# Substitutions in a minibinder against FlaF

The target was the flagellar protein FlaF from Methylobacterium.

Target sequence: MSYGASAYAKVSQTALSPREAEAAVLIKAASRLQAVQADWENQKGGLPEALNFNQKVWTIIAGAATAPESPLPEPIKTSIAQLSVFVFRRMIDTLIEPSAEKLSALISINHNIAAGLRT

Starting binder: MIFPAFIRALLNDDNDSVLDEFYDAYKSDLESRAASSSSDSSDDSSLSRSIRQIFSLIFAFDFLNNKFEKKRR

Modelled complex:
Amino acid sequence: MSYGASAYAKVSQTALSPREAEAAVLIKAASRLQAVQADWENQKGGLPEALNFNQKVWTIIAGAATAPESPLPEPIKTSIAQLSVFVFRRMIDTLIEPSAEKLSALISINHNIAAGLRT
Amino acid sequence: MIFPAFIRALLNDDNDSVLDEFYDAYKSDLESRAASSSSDSSDDSSLSRSIRQIFSLIFAFDFLNNKFEKKRR
Repeated sequence: MSYGASAYAKVSQTALSPREAEAAVLIKAASRLQAVQADWENQKGGLPEALNFNQKVWTIIAGAATAPESPLPEPIKTSIAQLSVFVFRRMIDTLIEPSAEKLSALISINHNIAAGLRT
Repeated sequence: MIFPAFIRALLNDDNDSVLDEFYDAYKSDLESRAASSSSDSSDDSSLSRSIRQIFSLIFAFDFLNNKFEKKRR
């Protein structure tokens, strides 16, 4: 079915793509985690909220990217899924035993994935 | 439209309700896919296993975070 393809292509040229939206949300999640990490003594009370925001973002991204209707290549779907497992495990571990150091991997992963989505 | 609503949630820092709506939808979708993949005997791929792990981890995180959130004032 290619009806509407021309119209959609035209609209896509003038609107944010789903990948650009996902990248922006990943960066926002990383920034919230960085704020907690940067001033741990005064900001660690906000850790559960920052982790929860990141968890929601990754649930959406993992669900959307790995869905059967996703146009992503199967190796990319698998890589995203495996990375998501690590992210969720790290967030749970950080919730159970909080430390600022554990946030570094989460922040880096979000930035790297966001950079990859922009292309 | 779903796409504009997701963008508005991102642009409006104090409005997490749209994010929660998308989260609930994708969490439910992952739950369904995790259940289906365990019954699909032809596909024991890394992707299928990871989806099952992802849902289990989402559930655990949400449970722990909700309990922790309720205790903070």

All structures and outcomes were computed rather than measured, with each substitution's effect inferred from predictions of the complex.

## Y26L/L57D

With Y26L/L57D, predicted binding ended up far worse, and the starting design remained the baseline. In binder helix 2, L26 lost the tyrosine's contacts with target G63 and A64. In helix 3, D57 formed a salt bridge with target R89 but left V85. Placing a charge against hydrophobic target F88 and I92 may have been costly, although neither substitution was isolated.

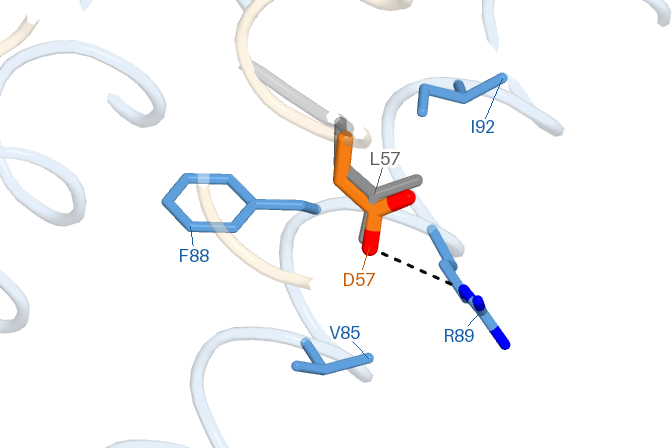
L57D beside target V85, F88, R89 and I92, with the old side chain gray, the new one orange and target residues blue. Each close-up shows one of several predicted models, with close polar atoms joined by dashes; some don't hold up in repeat predictions, and the text doesn't count them.

## N65Y

For N65Y, the computed verdict was favorable, making it the new baseline. This helix 3 position gave up a hydrogen bond to target N52 but still lay against it and now reached P48. The aromatic ring probably offered a broader packing surface.

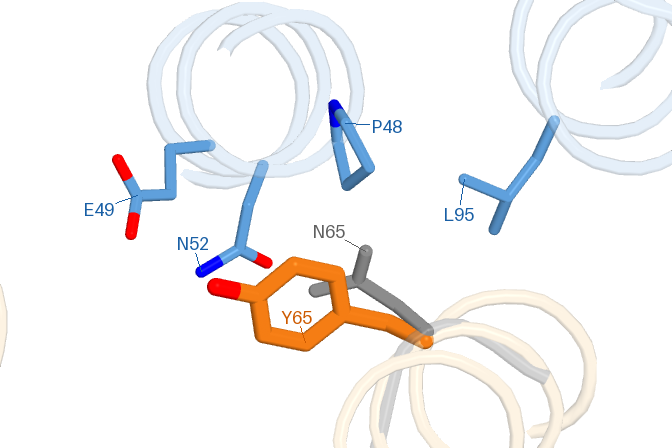
N65Y with target P48, E49, N52 and L95.

## D14Y

Introducing D14Y left predicted binding about the same, and it was not retained. The loop residue exchanged a salt bridge with target K28 for packing against target F53, perhaps an even trade.

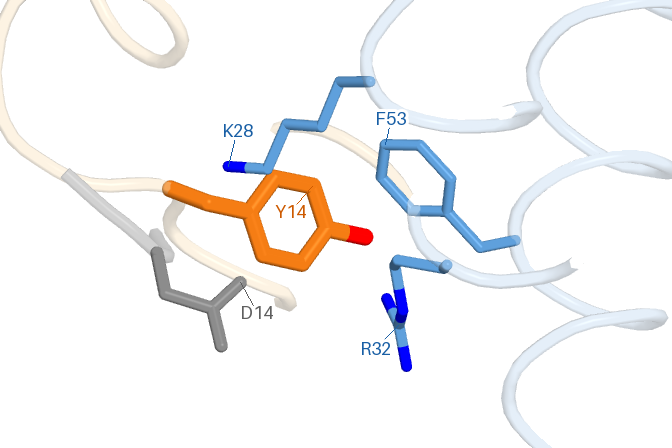
D14Y with target K28, R32 and F53.

## M1K/L47E/I54L/F68D

Modelled with the target, M1K/L47E/I54L/F68D appeared to bind more weakly and was discarded. In helix 3, E47 left target T66 and approached the like-charged E74, L54 lost target A81 and V85, and D68 touched target P48 instead of L95. Binder K1 made no stable contact. Repulsion and reduced hydrophobic packing could both have contributed.

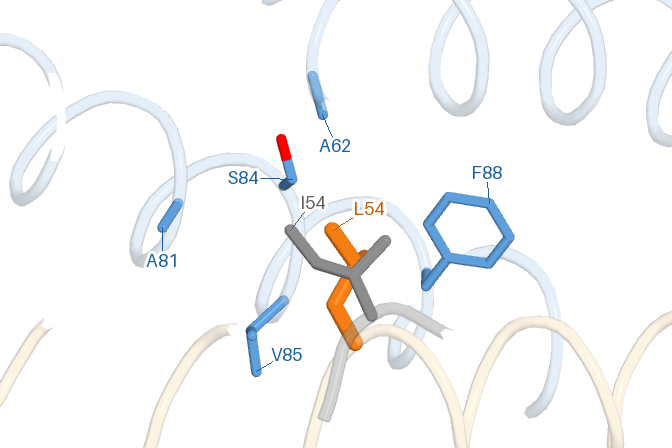
I54L with target A62, A81, S84, V85 and F88.

## M1S/E69F

The predicted outcome of M1S/E69F was an improvement, and it became the baseline. In helix 3, F69 removed a negative charge near target E49 and settled against target P48 and L95, while binder F68 lost L95. The terminal S1, like the methionine, only grazed the target, so E69F seemed the likelier, though unproven, cause.

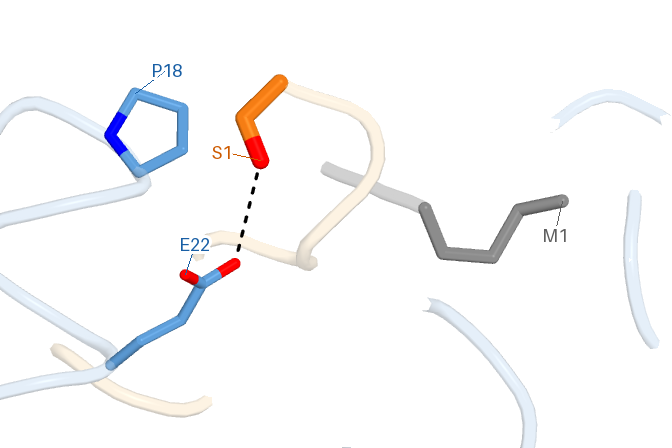
M1S near target P18 and E22, with the old binder superimposed on the new pose.

## I2L/Y23A

As for I2L/Y23A, predicted binding ended up much as before, and the baseline stood. Neither residue at loop position 2 held a lasting contact. In helix 2, A23 lost the tyrosine's hydrogen bond to target Q55 and its packing with Q55 and T59, but touched K56 and I60. The large ring appeared dispensable.

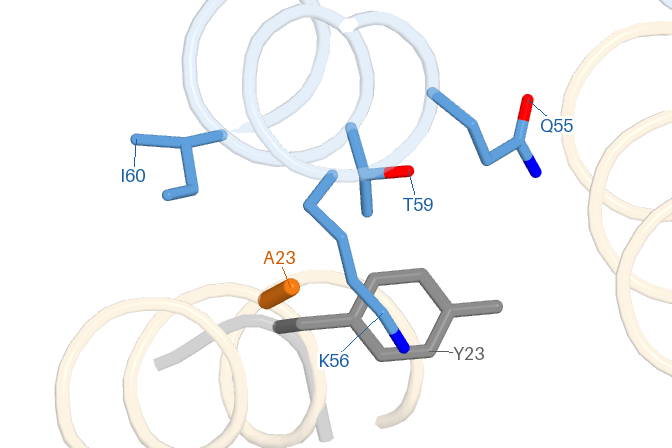
Y23A with target Q55, K56, T59 and I60.

## I58V

The computed verdict on I58V was neutral, and it was not adopted. The shorter helix 3 side chain lost target T59 but kept F88, suggesting that the extra carbon contributed little.

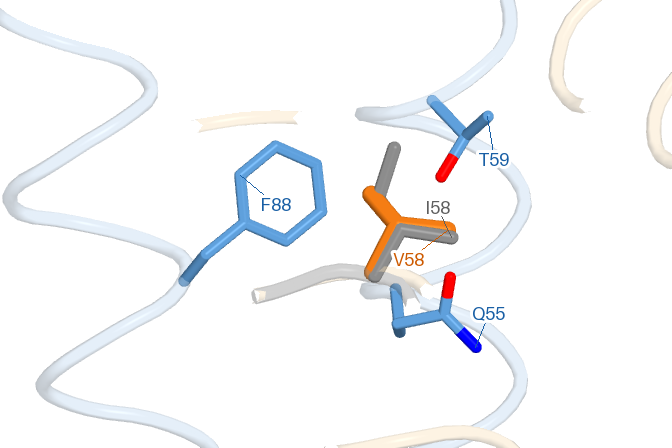
I58V with target Q55, T59 and F88.

## I7A/L19I/Y26Q

When I7A/L19I/Y26Q was introduced, predicted binding improved, giving a new baseline. In helix 1, A7 contacted target P18 and E22 instead of A21 and V25. In helix 2, I19 kept target F53 but lost K56, while Q26 retained target T59, I60 and G63 and hydrogen-bonded to the A64 backbone.

Binder I2 also gained a backbone hydrogen bond to target E22 and packing against A65 and L117. The smaller A7 may have let the N-terminus settle, but individual contributions were unresolved.

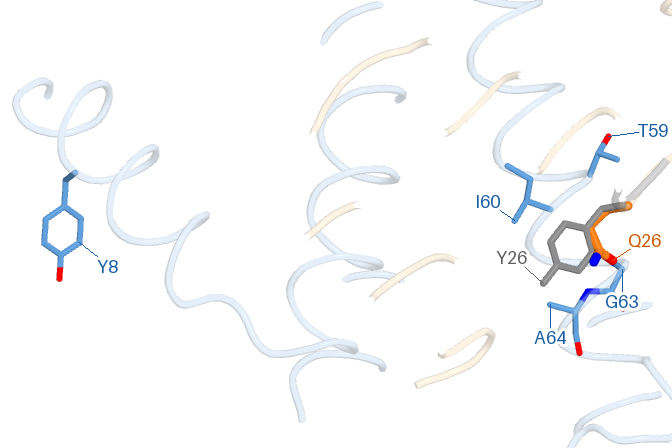
Y26Q with target T59, I60, G63 and A64.

## F6W/Y23H/I54L

The modelled F6W/Y23H/I54L variant seemed a weaker binder and was set aside. In helix 1, W6 added target E22 and I61 to its contacts, but binder S1 and I2 lost their hydrogen bonds to E22. Binder H23 kept the tyrosine's partners, whereas L54 lost target A62, A81 and V85. Either a disturbed N-terminus or poorer helix 3 packing could explain the decline.

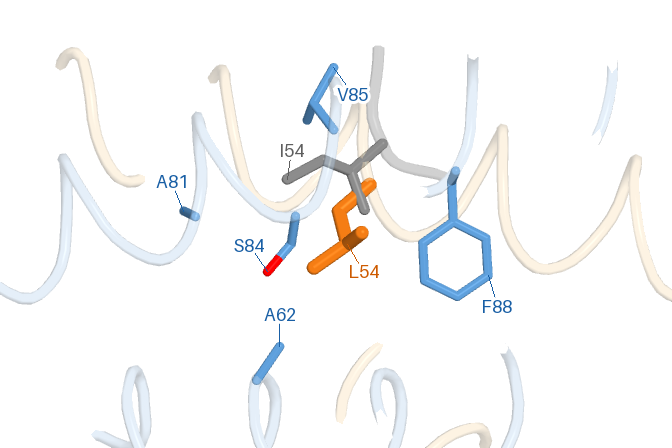
I54L against target A62, A81, S84, V85 and F88.

## D16K/L30R/L64I

The predicted outcome of D16K/L30R/L64I was a large loss, so the baseline was kept. Loop residue K16 lost the aspartate's marginal contacts with target K28 and F53, R30 in helix 2 left target G63, and I64 in helix 3 moved from target I96 to L95. The binder shifted and its N-terminal hydrogen bonds to target E22 broke, obscuring which substitution mattered.

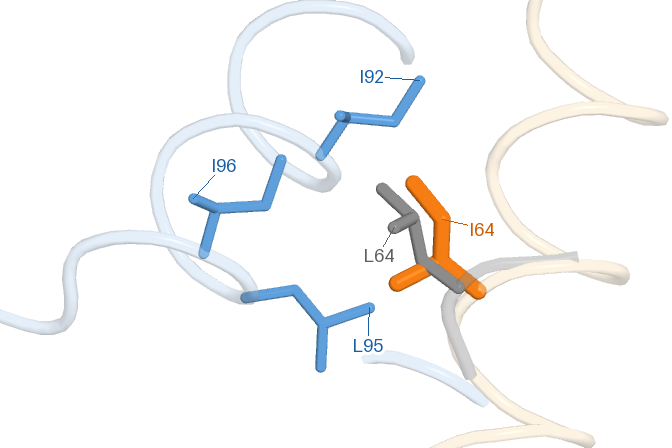
L64I with target I92, L95 and I96.

## P4L/R33Y/I54W

With P4L/R33Y/I54W, modelled binding ended up far worse, and the variant was dropped. In helix 2, Y33 touched target P68 but lost the arginine's hydrogen bonds to target T66 and the G63 backbone. The bulky W54 left target A81 and V85 and reached T59 and G63, possibly too large for the isoleucine's site. Binder L4 in helix 1 remained peripheral, and the N-terminal hydrogen bonds to target E22 again disappeared.

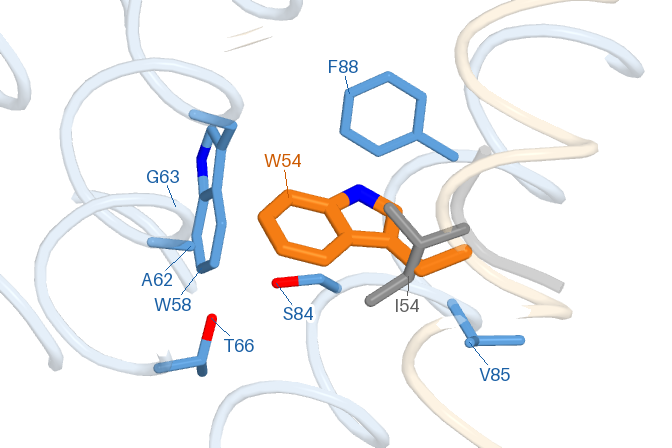
I54W with target A62, G63, T66, S84, V85 and F88.

## F61R/Y65F

For F61R/Y65F, the computed verdict was neutral, leaving the baseline unchanged. In helix 3, R61 lost target L51, M91 and L95 but hydrogen-bonded to N52, while F65 kept target N52 and lost P48. The new polar interaction may have offset the reduced packing.

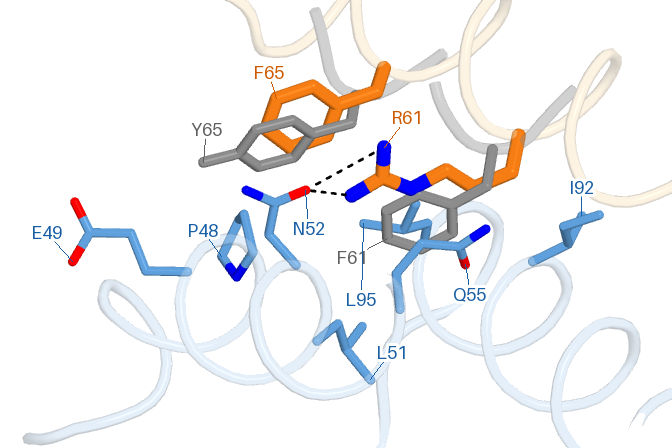
F61R and Y65F with target P48, L51, N52, Q55, I92 and L95.

## I2W/L11V/Q53K/K71M

Introducing I2W/L11V/Q53K/K71M weakened predicted binding, and none was retained. Binder W2 lost the hydrogen bond to target E22 and packing with A64, A65 and L117. In helix 1, V11 touched only target A24, abandoning L16 through P18 and A21. In helix 3, K53 brought positive charge near target R89, and loop residue M71 lost target G45 and E49. Any of these changes could have contributed.

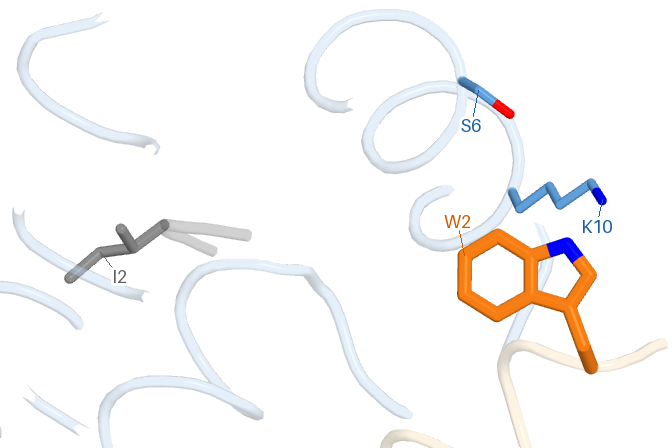
I2W with target S6 and K10, with the old binder superimposed on the new pose.

## I19V/Y23A/I58V/F61H

Modelled in complex, I19V/Y23A/I58V/F61H appeared to bind more strongly and became the baseline. In helix 2, V19 added target K56 to its F53 contact, while A23 lost target T59. In helix 3, V58 kept target T59 and F88, and H61 retained all the phenylalanine's partners except target N52.

Histidine may suit a site shared by polar target Q55 and hydrophobic M91, I92 and L95. Y23A and I58V had appeared in neutral variants, hinting at I19V, F61H or the combination, but the contacts did not clearly explain the gain.

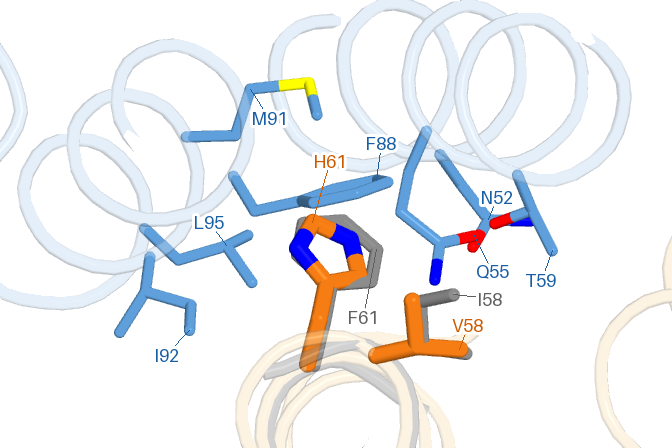
F61H and I58V with target N52, Q55, T59, F88, M91, I92 and L95.

## L11I/I54L

The predicted outcome of L11I/I54L was a loss, and the baseline stood. Binder I11 exchanged target V25 for Q13. Binder L54 kept the isoleucine's partners and added target S84, while neighboring V58 lost target T59. The contacts explained little, although I54L had now appeared in three weaker variants, never alone.

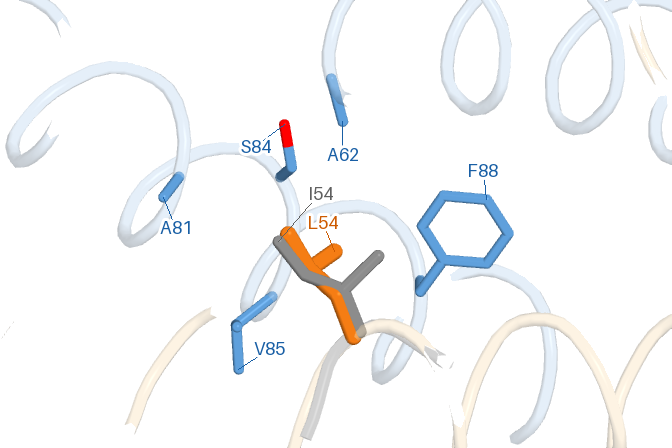
I54L among target A62, A81, S84, V85 and F88.

## D62P

As for D62P, predicted binding ended up far worse, and it was rejected. The aspartate's hydrogen bond to target Q55 vanished, and binder H61 and L64 lost target L51 and I96, respectively. Proline cannot donate a backbone hydrogen bond and probably distorted helix 3.

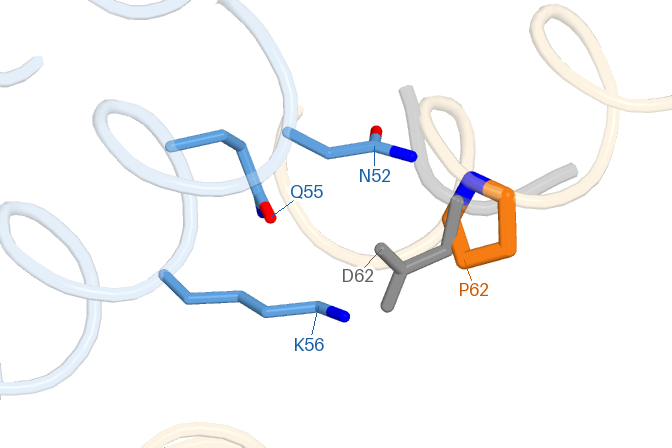
D62P with target N52, Q55 and K56.

## The final design and the target's preferences

The best design combined M1S/I7A/I19V/Y23A/Y26Q/I58V/F61H/N65Y/E69F. It was predicted to bind far better than the starting design, with a confidently modelled interface.

Final binder: SIFPAFARALLNDDNDSVVDEFADAQKSDLESRAASSSSDSSDDSSLSRSIRQIFSLVFAHDFLYNKFFKKRR

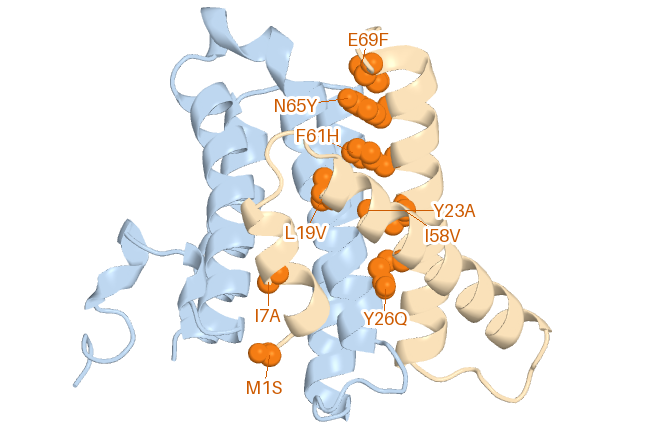
The final complex, with the target pale blue, the binder pale orange and side chains differing from the start as orange spheres.

The predictions favored an intact helix 3 with hydrophobic side chains at binder 54, 57 and 58, facing the target surface around F88. Isoleucine appeared preferable at 54, while valine sufficed at 58. Further along, they favored aromatic residues at binder 65 and 69, near target P48, and accepted histidine at 61, beside D62 and its hydrogen bond to target Q55.

In helix 2, small residues sufficed at binder 19 and 23, Q26 lay along target T59, I60 and G63, and R33 supplied hydrogen bonds around target T66. Acidic binder D16, D20 and D24 complemented target R32 and K56. At the N-terminus, the favored arrangement combined hydrogen bonds to target E22 with hydrophobic packing by binder I2, F3, F6, L10 and L11.

The predictions argued most directly against proline at binder 62. Less certainly, because these substitutions came in groups, they disfavored aspartate at 57, tryptophan at 2 or 54, replacement of R33, and like charges near target E49, E74 or R89.